Nanobody binding at a helix and strand surface of chorismate lyase

This site on Corynebacterium chorismate lyase poses a mixed chemical problem. A helix and a neighbouring strand present aromatic and aliphatic side chains among acidic ones, so a binder has to cover greasy surface without stripping water from polar groups that it cannot satisfy. The binder here is a 126-residue nanobody, and both chains are numbered sequentially as shown, not by an antibody scheme.

Target sequence: MTTALHPATHPELSLSGLLPRLVRQRWTTNTGLSDDGFCDSVATLPLSQNWSMTLRCTTSDGGINVSQRGLDELGVSIQHAWDFAAINLAEASRSEYGTQFWMRPASAVLGPGCPDGVQVATSRYPISSWLAHPRAFLLLDDHLHTILAAERLVYLVPDPATVIALAGVGHQEATAWAQRAQETRPRHRVQLSSVPLLLVQGFPQDYCLNT

Starting nanobody: QVQLQESGGGLVQAGGSLRLSCAASGNIFSIAAMGWYRQAPGKERELVASISSGGRTKYADSVKGRFTISRDNAKNTVYLQMNSLKPEDTAVYYCAAIPWRLVGIDGNERKSWGYWGQGTQVTVSS

Folding the sequences together gives this model.
């Protein structure tokens, strides 16, 4: 009956395995418009002008990207899957004593003389996933505001596993430190952002001058 | 392991001043932030002021301009200078600290504070 096997369909695909992933939004105009019936594209939800969310599913083999076909098989919309992924993200960070993150002063990454700030990390998934859903990002941001005693934070995300929050910096200074963060990125890690980010209504946005 | 001990509370007339101290014993570099909470009888415990490891401060609106939090890293001590005291400032004042390792990030800010002192009473008479 089936004419082809679809290798992207993993037997462990499940709602409980979903996690959100922060990716840079790409604009594509290639010939994909001629792909009739194609549903294996990676499920993607825009977060802001420059940023999108894609879904991953954890498996015993590590993890897979979730396609539109995968969502159809799970019987859920991308919005439902996104909310479920945020719940899973919070659960993946929980211990018997609460949510568990590794933190250190931003100066440990950026060197002496950097603004007051914190680098956050996890051991089980990329910390940048916390920026890929507004409930998760708002919770993280509130906590970091408390730690830094700050009114506003600027985020540096040189790669998916590195999130740095800085307090008390304006656009020009933040831009310089975002470049510095990229210089410290291990070369084997994929680049995520070379510019600073802000939280705007729960979503990551590039910090741009528009005054 | 960090232990917190408050001192400096007492009875003072309205308009007066007090300086609270919180001495931390142990490795102060394990602490990302310190703060002062207060709890009046029959009320919930509320944040009064906090200070980051880098020296940035935050204040409750009700105390801005009257209270100053500061930190002396050489003595492992945080201070709350309370000026222009009002009877509504009467409460038990607690010192708290956030460790560099997070716990309780599910929206309950009090759970994020991993270390608490035993409290010191401040009473402001009219």
């Amino acid at each position: 009956m089936t004419t082809a096997l679809h290798p992207a369909t993993h037997p462990e695909l499940s709602l409980s395995g979903l996690l959100p992933r922060l990716v840079r939004q790409r604009w594509t105009t290639n010939t994909g418009l001629s792909d009739d019936g194609f549903c294996d594209s990676v499920a993607t939800l825009p977060l802001s002008q420059n940023w999108s969310m894609t879904l991953r599913c954890t498996t015993s083999d590590g993890g897979i990207n979730v396609s539109q076909r995968g969502l159809d098989e799970l019987g859920v919309s991308i919005q439902h899957a996104w909310d479920f992924a945020a719940i899973n993200l919070a659960e993946a960070s929980r211990s018997e004593y609460g949510t568990q993150f590794w933190m250190r002063p931003a100066s440990a990454v950026l060197g002496p003389g950097c603004p007051d700030g914190v680098q956050v990390a996890t051991s089980r998934y990329p910390i940048s996933s916390w920026l890929a859903h507004p409930r998760a990002f708002l919770l993280l941001d509130d906590h970091l505001h408390t730690i830094l005693a700050a009114e506003r934070l600027v985020y540096l995300v040189p790669d998916p596993a590195t999130v740095i929050a800085l307090a008390g910096v304006g656009h020009q200074e933040a831009t310089a430190w975002a470049q510095r963060a990229q210089e410290t990125r291990p070369r084997h890690r994929v680049q995520l952002s070379s510019v600073p980010l802000l939280l705007v209504q729960g979503f990551p946005q590039d910090y741009c001058l528009n005054t | 392991q960090v232990q917190l001990q408050e001192s400096g509370g007492g009875l003072v007339q309205a308009g007066g001043s007090l300086r609270l101290s919180c001495a931390a014993s142990g490795n102060i570099f394990s602490i990302a932030a310190m703060g002062w909470y207060r709890q009046a009888p029959g009320k919930e415990r509320e944040l009064v002021a906090s200070i980051s490891s880098g020296g940035r401060t935050k204040y409750a609106d009700s105390v801005k301009g009257r209270f100053t939090i500061s930190r002396d890293n050489a003595k492992n001590t945080v201070y709350l200078q309370m000026n222009s005291l009002k009877p509504e400032d009467t409460a038990v004042y607690y010192c708290a600290a956030i460790p560099w390792r997070l716990v309780g990030i599910d929206g309950n800010e009090r759970k994020s504070w991993g270390y608490w002192g035993q409290g010191t009473q401040v009473t402001v008479s009219s």

Every statement about binding rests on calculations from predicted structures, with nothing measured. Target residues are always identified as such, and the others belong to the nanobody.

At the start, CDR3 lays W100, L102 and I105 across the target's strand region and helix, while S112 hydrogen bonds to target H143 and W113 rests on target T146. A33 in CDR1 and I98 in CDR3 both meet target I147. In CDR2, S52 and R56 engage target D116, and K58 lies against target A149. Each trial modifies the best design so far, called the reference.

Trial 1. Once S53G and S112Y are in the sequence, affinity is predicted to be lower. In the reference, S53 only grazes target D116, whereas S112 has its hydrogen bond to target H143. The variant cannot be placed with confidence, so its contacts are unknown. A rigid tyrosine ring may fit poorly against the helix, or glycine may loosen CDR2. The starting design remains the reference.

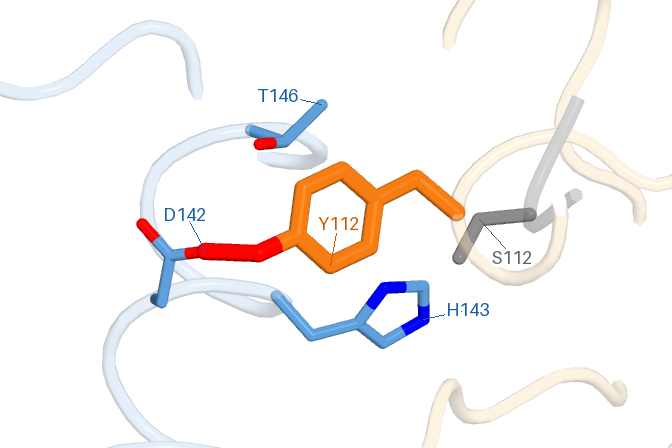
S112Y beside target D142, H143 and T146, with the old side chain gray, the new one orange and target residues blue. These views use one predicted model apiece and draw its polar contacts as dashes; only those that persist from model to model count as bonds in the text.

Trial 2. Benchmarked against the reference, the L102F, E109R and S112R variant ranks higher for predicted binding. E109 previously just brushed target T146, and S112 bonded to target H143. Now both arginines form salt bridges with target D142, and R112 also packs against target D142 and H143. Position 102 trades packing on target F101, M103 and H143 for a backbone hydrogen bond with target F101, and I105 picks up target L139. Bringing positive charge to an aspartate is a plausible source of the gain, although no substitution is isolated. All three carry forward.

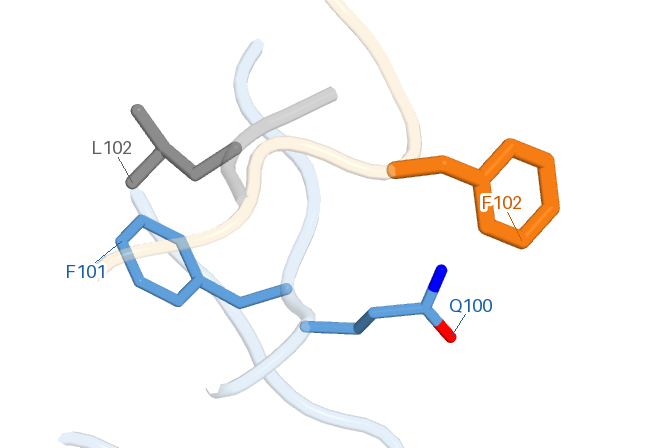
L102F near target Q100 and F101, with the old binder laid onto the new pose.

Trial 3. For A33V, R109L and R112T, computed affinity is greatly diminished versus the reference. No reliable arrangement of the complex emerges. Neither leucine nor threonine can replace an arginine's salt bridge to target D142, and valine adds bulk where A33 already meets target I147. Lost charge pairing and crowding are both reasonable explanations, and the reference stands.

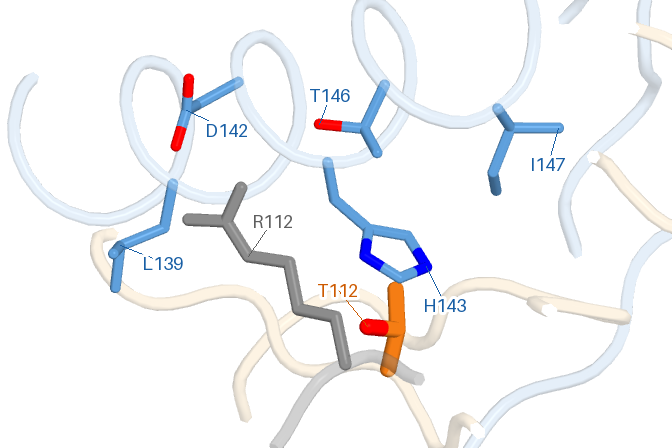
R112T near target D142, H143 and T146, with the variant laid onto the earlier pose.

Trial 4. With K58E and F102Y in place, affinity is expected to be far lower, and neither is kept. The reference has K58 against target A149 and the F102 backbone bonded to target F101, but the variant's position is uncertain. Tyrosine could in principle make the same backbone bond. Its hydroxyl may be awkward to accommodate, or the charge reversal at 58 may be unwelcome near a target loop that carries E151.

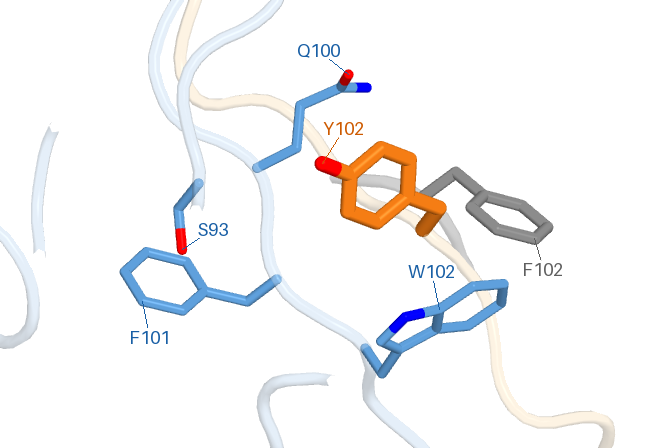
F102Y with target S93, Q100, F101 and W102.

Trial 5. Against the reference, the R56S and D106G variant ranks far lower for modelled binding and is set aside. R56 lies across target D116 and A167, while D106 only skims target G98 and L139. There is no trustworthy pose for the variant. Serine probably lacks the reach and charge that suit arginine beside an aspartate, and glycine could also make CDR3 too mobile.

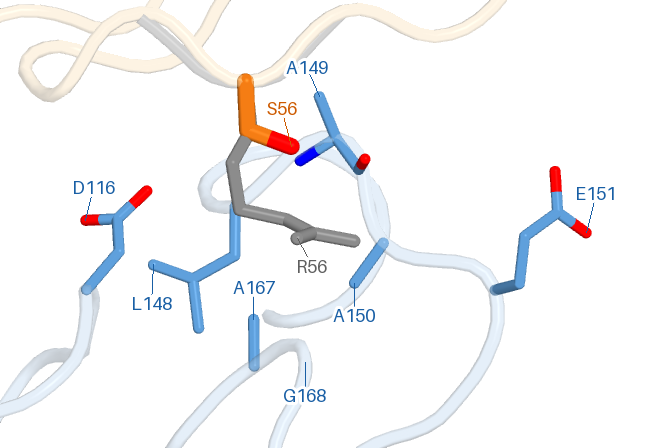
R56S near target D116, L148 and A167, with the variant superimposed on the earlier pose.

Trial 6. For S50Y and D106Q, predicted affinity falls well below that of the reference, which stays. Both positions actually gain contact: Y50 packs against target T146 and A149, and Q106 against target G98, all of which the old residues scarcely reached. However, A33 loses target I147. The large ring may wedge the nanobody away from the helix, so that a local gain costs packing elsewhere.

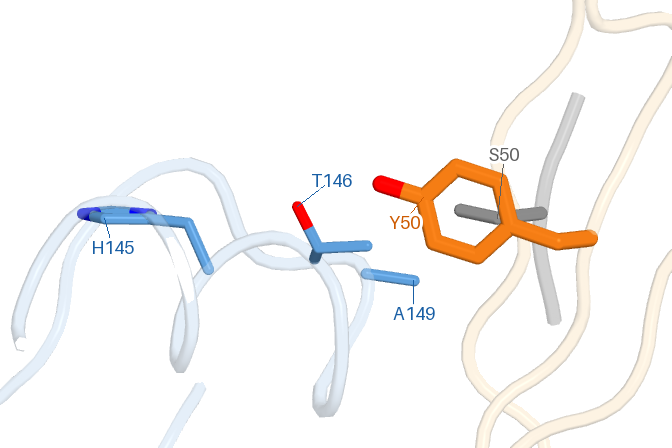
S50Y with target H145, T146 and A149.

Trial 7. Once I105L and W113S are introduced, affinity is predicted to drop, and both are discarded. I105 packs against target F101, L139 and H143 and makes a backbone hydrogen bond with target T99, whereas leucine keeps only a glancing contact with target L139. S113 has no stable partner where tryptophan covered target T146. R112 also loses its hold on target D142 and H143, and a new salt bridge from D106 to target R94 does not compensate. The two original hydrophobic residues may together seat the loop on the helix.

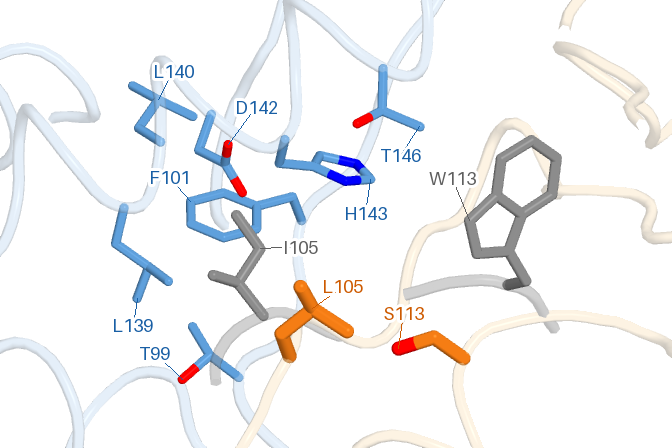
I105L and W113S with target T99, F101, L139, H143 and T146.

Trial 8. Compared with the reference, the S52E and R109T variant ranks much lower for computed binding. S52 hydrogen bonds to target D116 and packs against target L148, and R109 pairs with target D142. The variant finds no convincing placement. Glutamate would likely put like charges together at target D116, while threonine removes a favorable charge pair. The reference is unchanged.

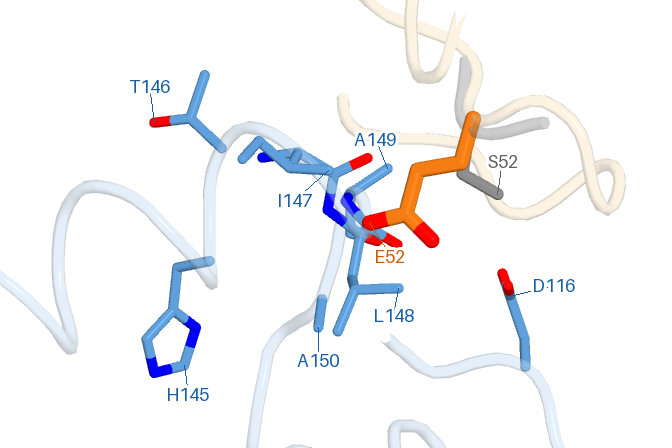
S52E near target D116 and L148, with the variant laid onto the earlier pose.

Trial 9. For R56S and K58N, modelled affinity is sharply diminished, so neither carries forward. These shorten the side chains that rest on target D116, A167 and A149, and remove two positive charges. Again the complex cannot be placed reliably. The parallel with trial 5 suggests that R56 matters, though both trials include a second substitution.

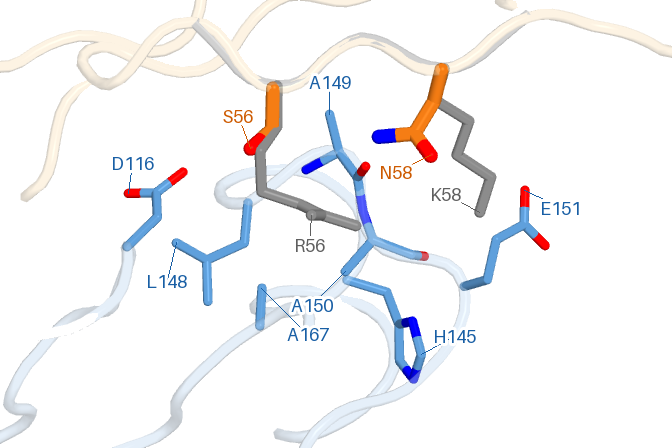
R56S and K58N near target D116, A149 and A167, with the variant superimposed on the earlier pose.

Trial 10. With R101Y and I105V in the sequence, affinity is expected to be much lower. The local contacts do not explain this, since Y101 still meets target W102 and V105 keeps the partners of isoleucine. Elsewhere, F102 loses its backbone bond to target F101, and target D142 loses both the R109 salt bridge and the R112 packing. F102 gains contact with target Y97 and Q100, as does V103 with target F101. The loop seems to shift, exchanging polar interactions for less useful packing. The reference holds.

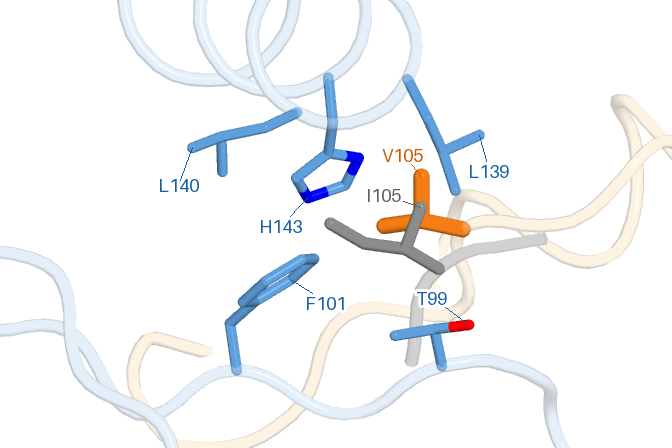
I105V with target T99, F101, L139, L140 and H143.

Trial 11. Benchmarked against the reference, the W100Y and D106T variant ranks higher for predicted binding. Y100 keeps tryptophan's backbone bond to target M103 and its packing on target M103, R104 and P105, but no longer reaches target V118. T106 stays peripheral, just touching target L139. The contacts offer no clear reason for the gain, though a smaller ring or one less negative charge might help. Both substitutions enter the reference.

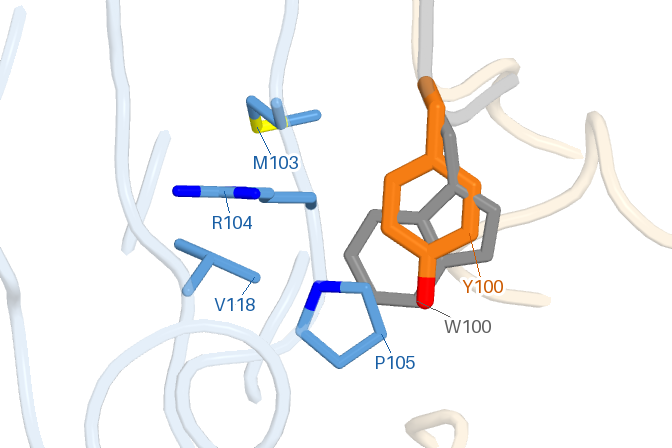
W100Y with target M103, R104, P105 and V118.

Trial 12. For R101G and V103F, computed affinity improves over the reference, and both are kept. Previously R101 rested on target T99, and V103 on target G98 and T99. F103 now sits among target F101, W102, M103, V120 and H143, with backbone hydrogen bonds to target Q100 and F101. G101 takes over from Y100 the backbone bond to target M103, while F102 gains target W102 and R112 gains target T146. Glycine plausibly lets the chain follow the target strand as the phenyl ring fills the space between strand and helix.

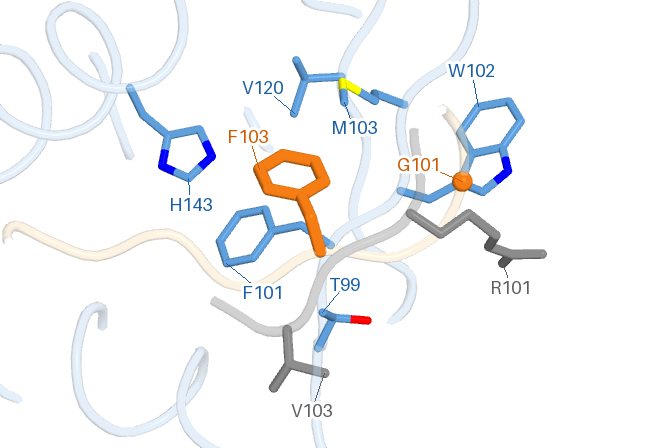
V103F and R101G with target F101, W102, M103, V120 and H143, the old binder laid onto the new pose.

Trial 13. Once S50R, F103V and T106I are made, affinity is predicted to be far lower, and none is retained. Valine merely brushes target F101 and M103, giving up the extensive packing and backbone bonds of F103. I105 loses target W130 and L139, and R112 loses its bond to the backbone of target D142. R50 gains packing and a hydrogen bond to the backbone of target T146, while position 106 remains marginal. Removing the ring is the likeliest cause, although bulk at 50 may contribute, as suspected in trial 6.

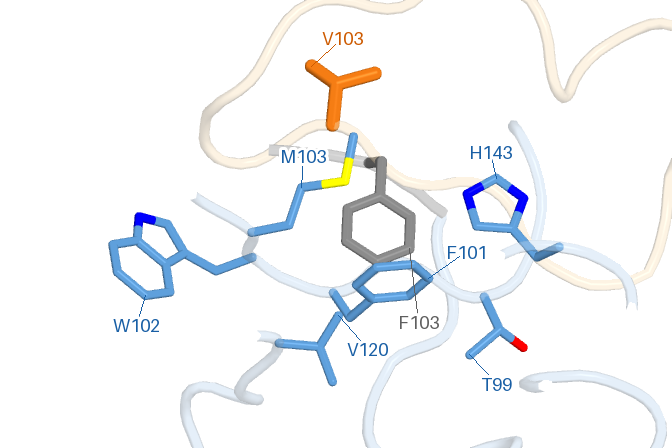
F103V with target F101, W102, M103, V120 and H143.

Trial 14. Set against the reference, the S50P, F102Y and F103Y variant ranks lower for modelled binding and is not adopted. Y103 keeps the backbone bond to target F101 and hydrogen bonds to target H143, but loses phenylalanine's packing and the bond to target Q100. Y102 retains target W102 but not target T99, and P50 settles against target A149. At target D142, R109 loses its salt bridge and R112 its packing and hydrogen bond to the backbone. A hydroxyl at 103 may keep the ring from seating in its largely nonpolar niche, though the other substitutions could share the blame.

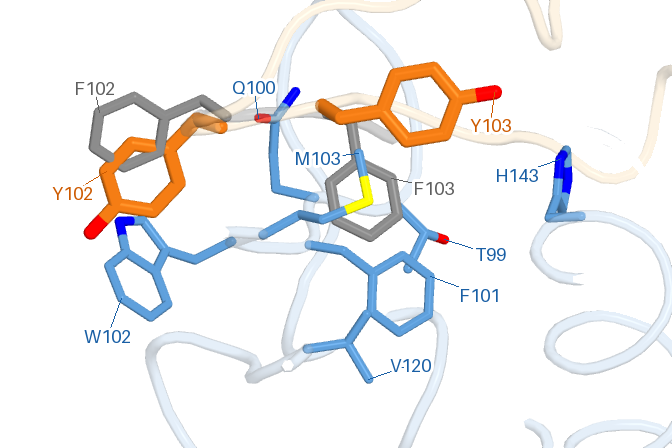
F103Y and F102Y with target T99, F101, W102, V120 and H143.

Trial 15. For A33V and R110E, predicted affinity is greatly reduced, leaving the reference in place. A33 packs against target I147, R110 has no consistent target contact, and the variant yields no dependable pose. Valine at 33 accompanies a large loss here and in trial 3, which suggests a tight fit. The charge reversal could also act at a distance or alter the shape of CDR3.

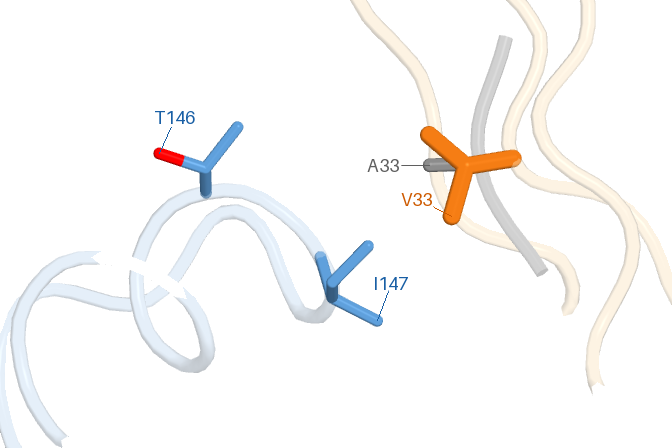
A33V with target T146 and I147.

The best design overall comes from trial 12. It carries W100Y, R101G, L102F, V103F, D106T, E109R and S112R, all in CDR3. Its predicted binding is far better than that of the start, and its interface is modelled with confidence.

Final nanobody: QVQLQESGGGLVQAGGSLRLSCAASGNIFSIAAMGWYRQAPGKERELVASISSGGRTKYADSVKGRFTISRDNAKNTVYLQMNSLKPEDTAVYYCAAIPYGFFGITGNRRKRWGYWGQGTQVTVSS

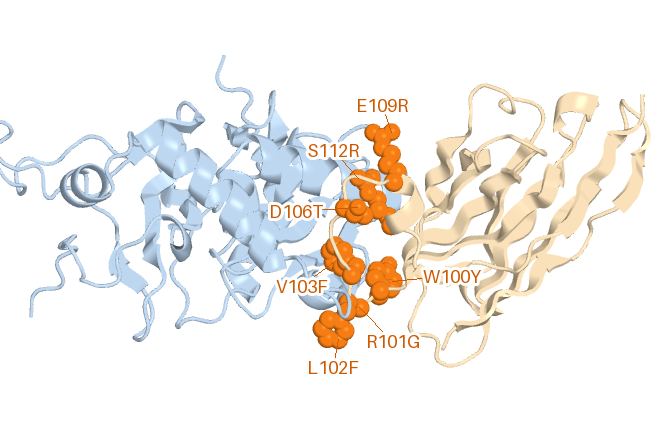
The final complex, with the target pale blue, the binder pale orange and side chains that differ from the start as orange spheres.

For this target, the predictions favor a CDR3 that pairs its backbone with the strand around target F101 and M103 while gripping the adjacent helix. Because substitutions come in groups, each individual preference is an inference. Along the strand, the favored pattern is an aromatic ring at 100, glycine at 101 and phenylalanines at 102 and 103, with F103 reaching target V120 and H143. Isoleucine at 105 covers target F101, W130, L139, L140 and H143. On the helix, arginines at 109 and 112 complement target D142, and W113 covers target T146. At the other end of the site, the models prefer a small A33 alongside I98 at target I147, a short hydrogen bonding S52 at target D116, and long basic side chains at 56 and 58. They disfavor acids at 52 and 58, bulk at 33 and 50, valine or tyrosine at 103, leucine or valine at 105, and changes that add local contact while pulling the arginines away from target D142.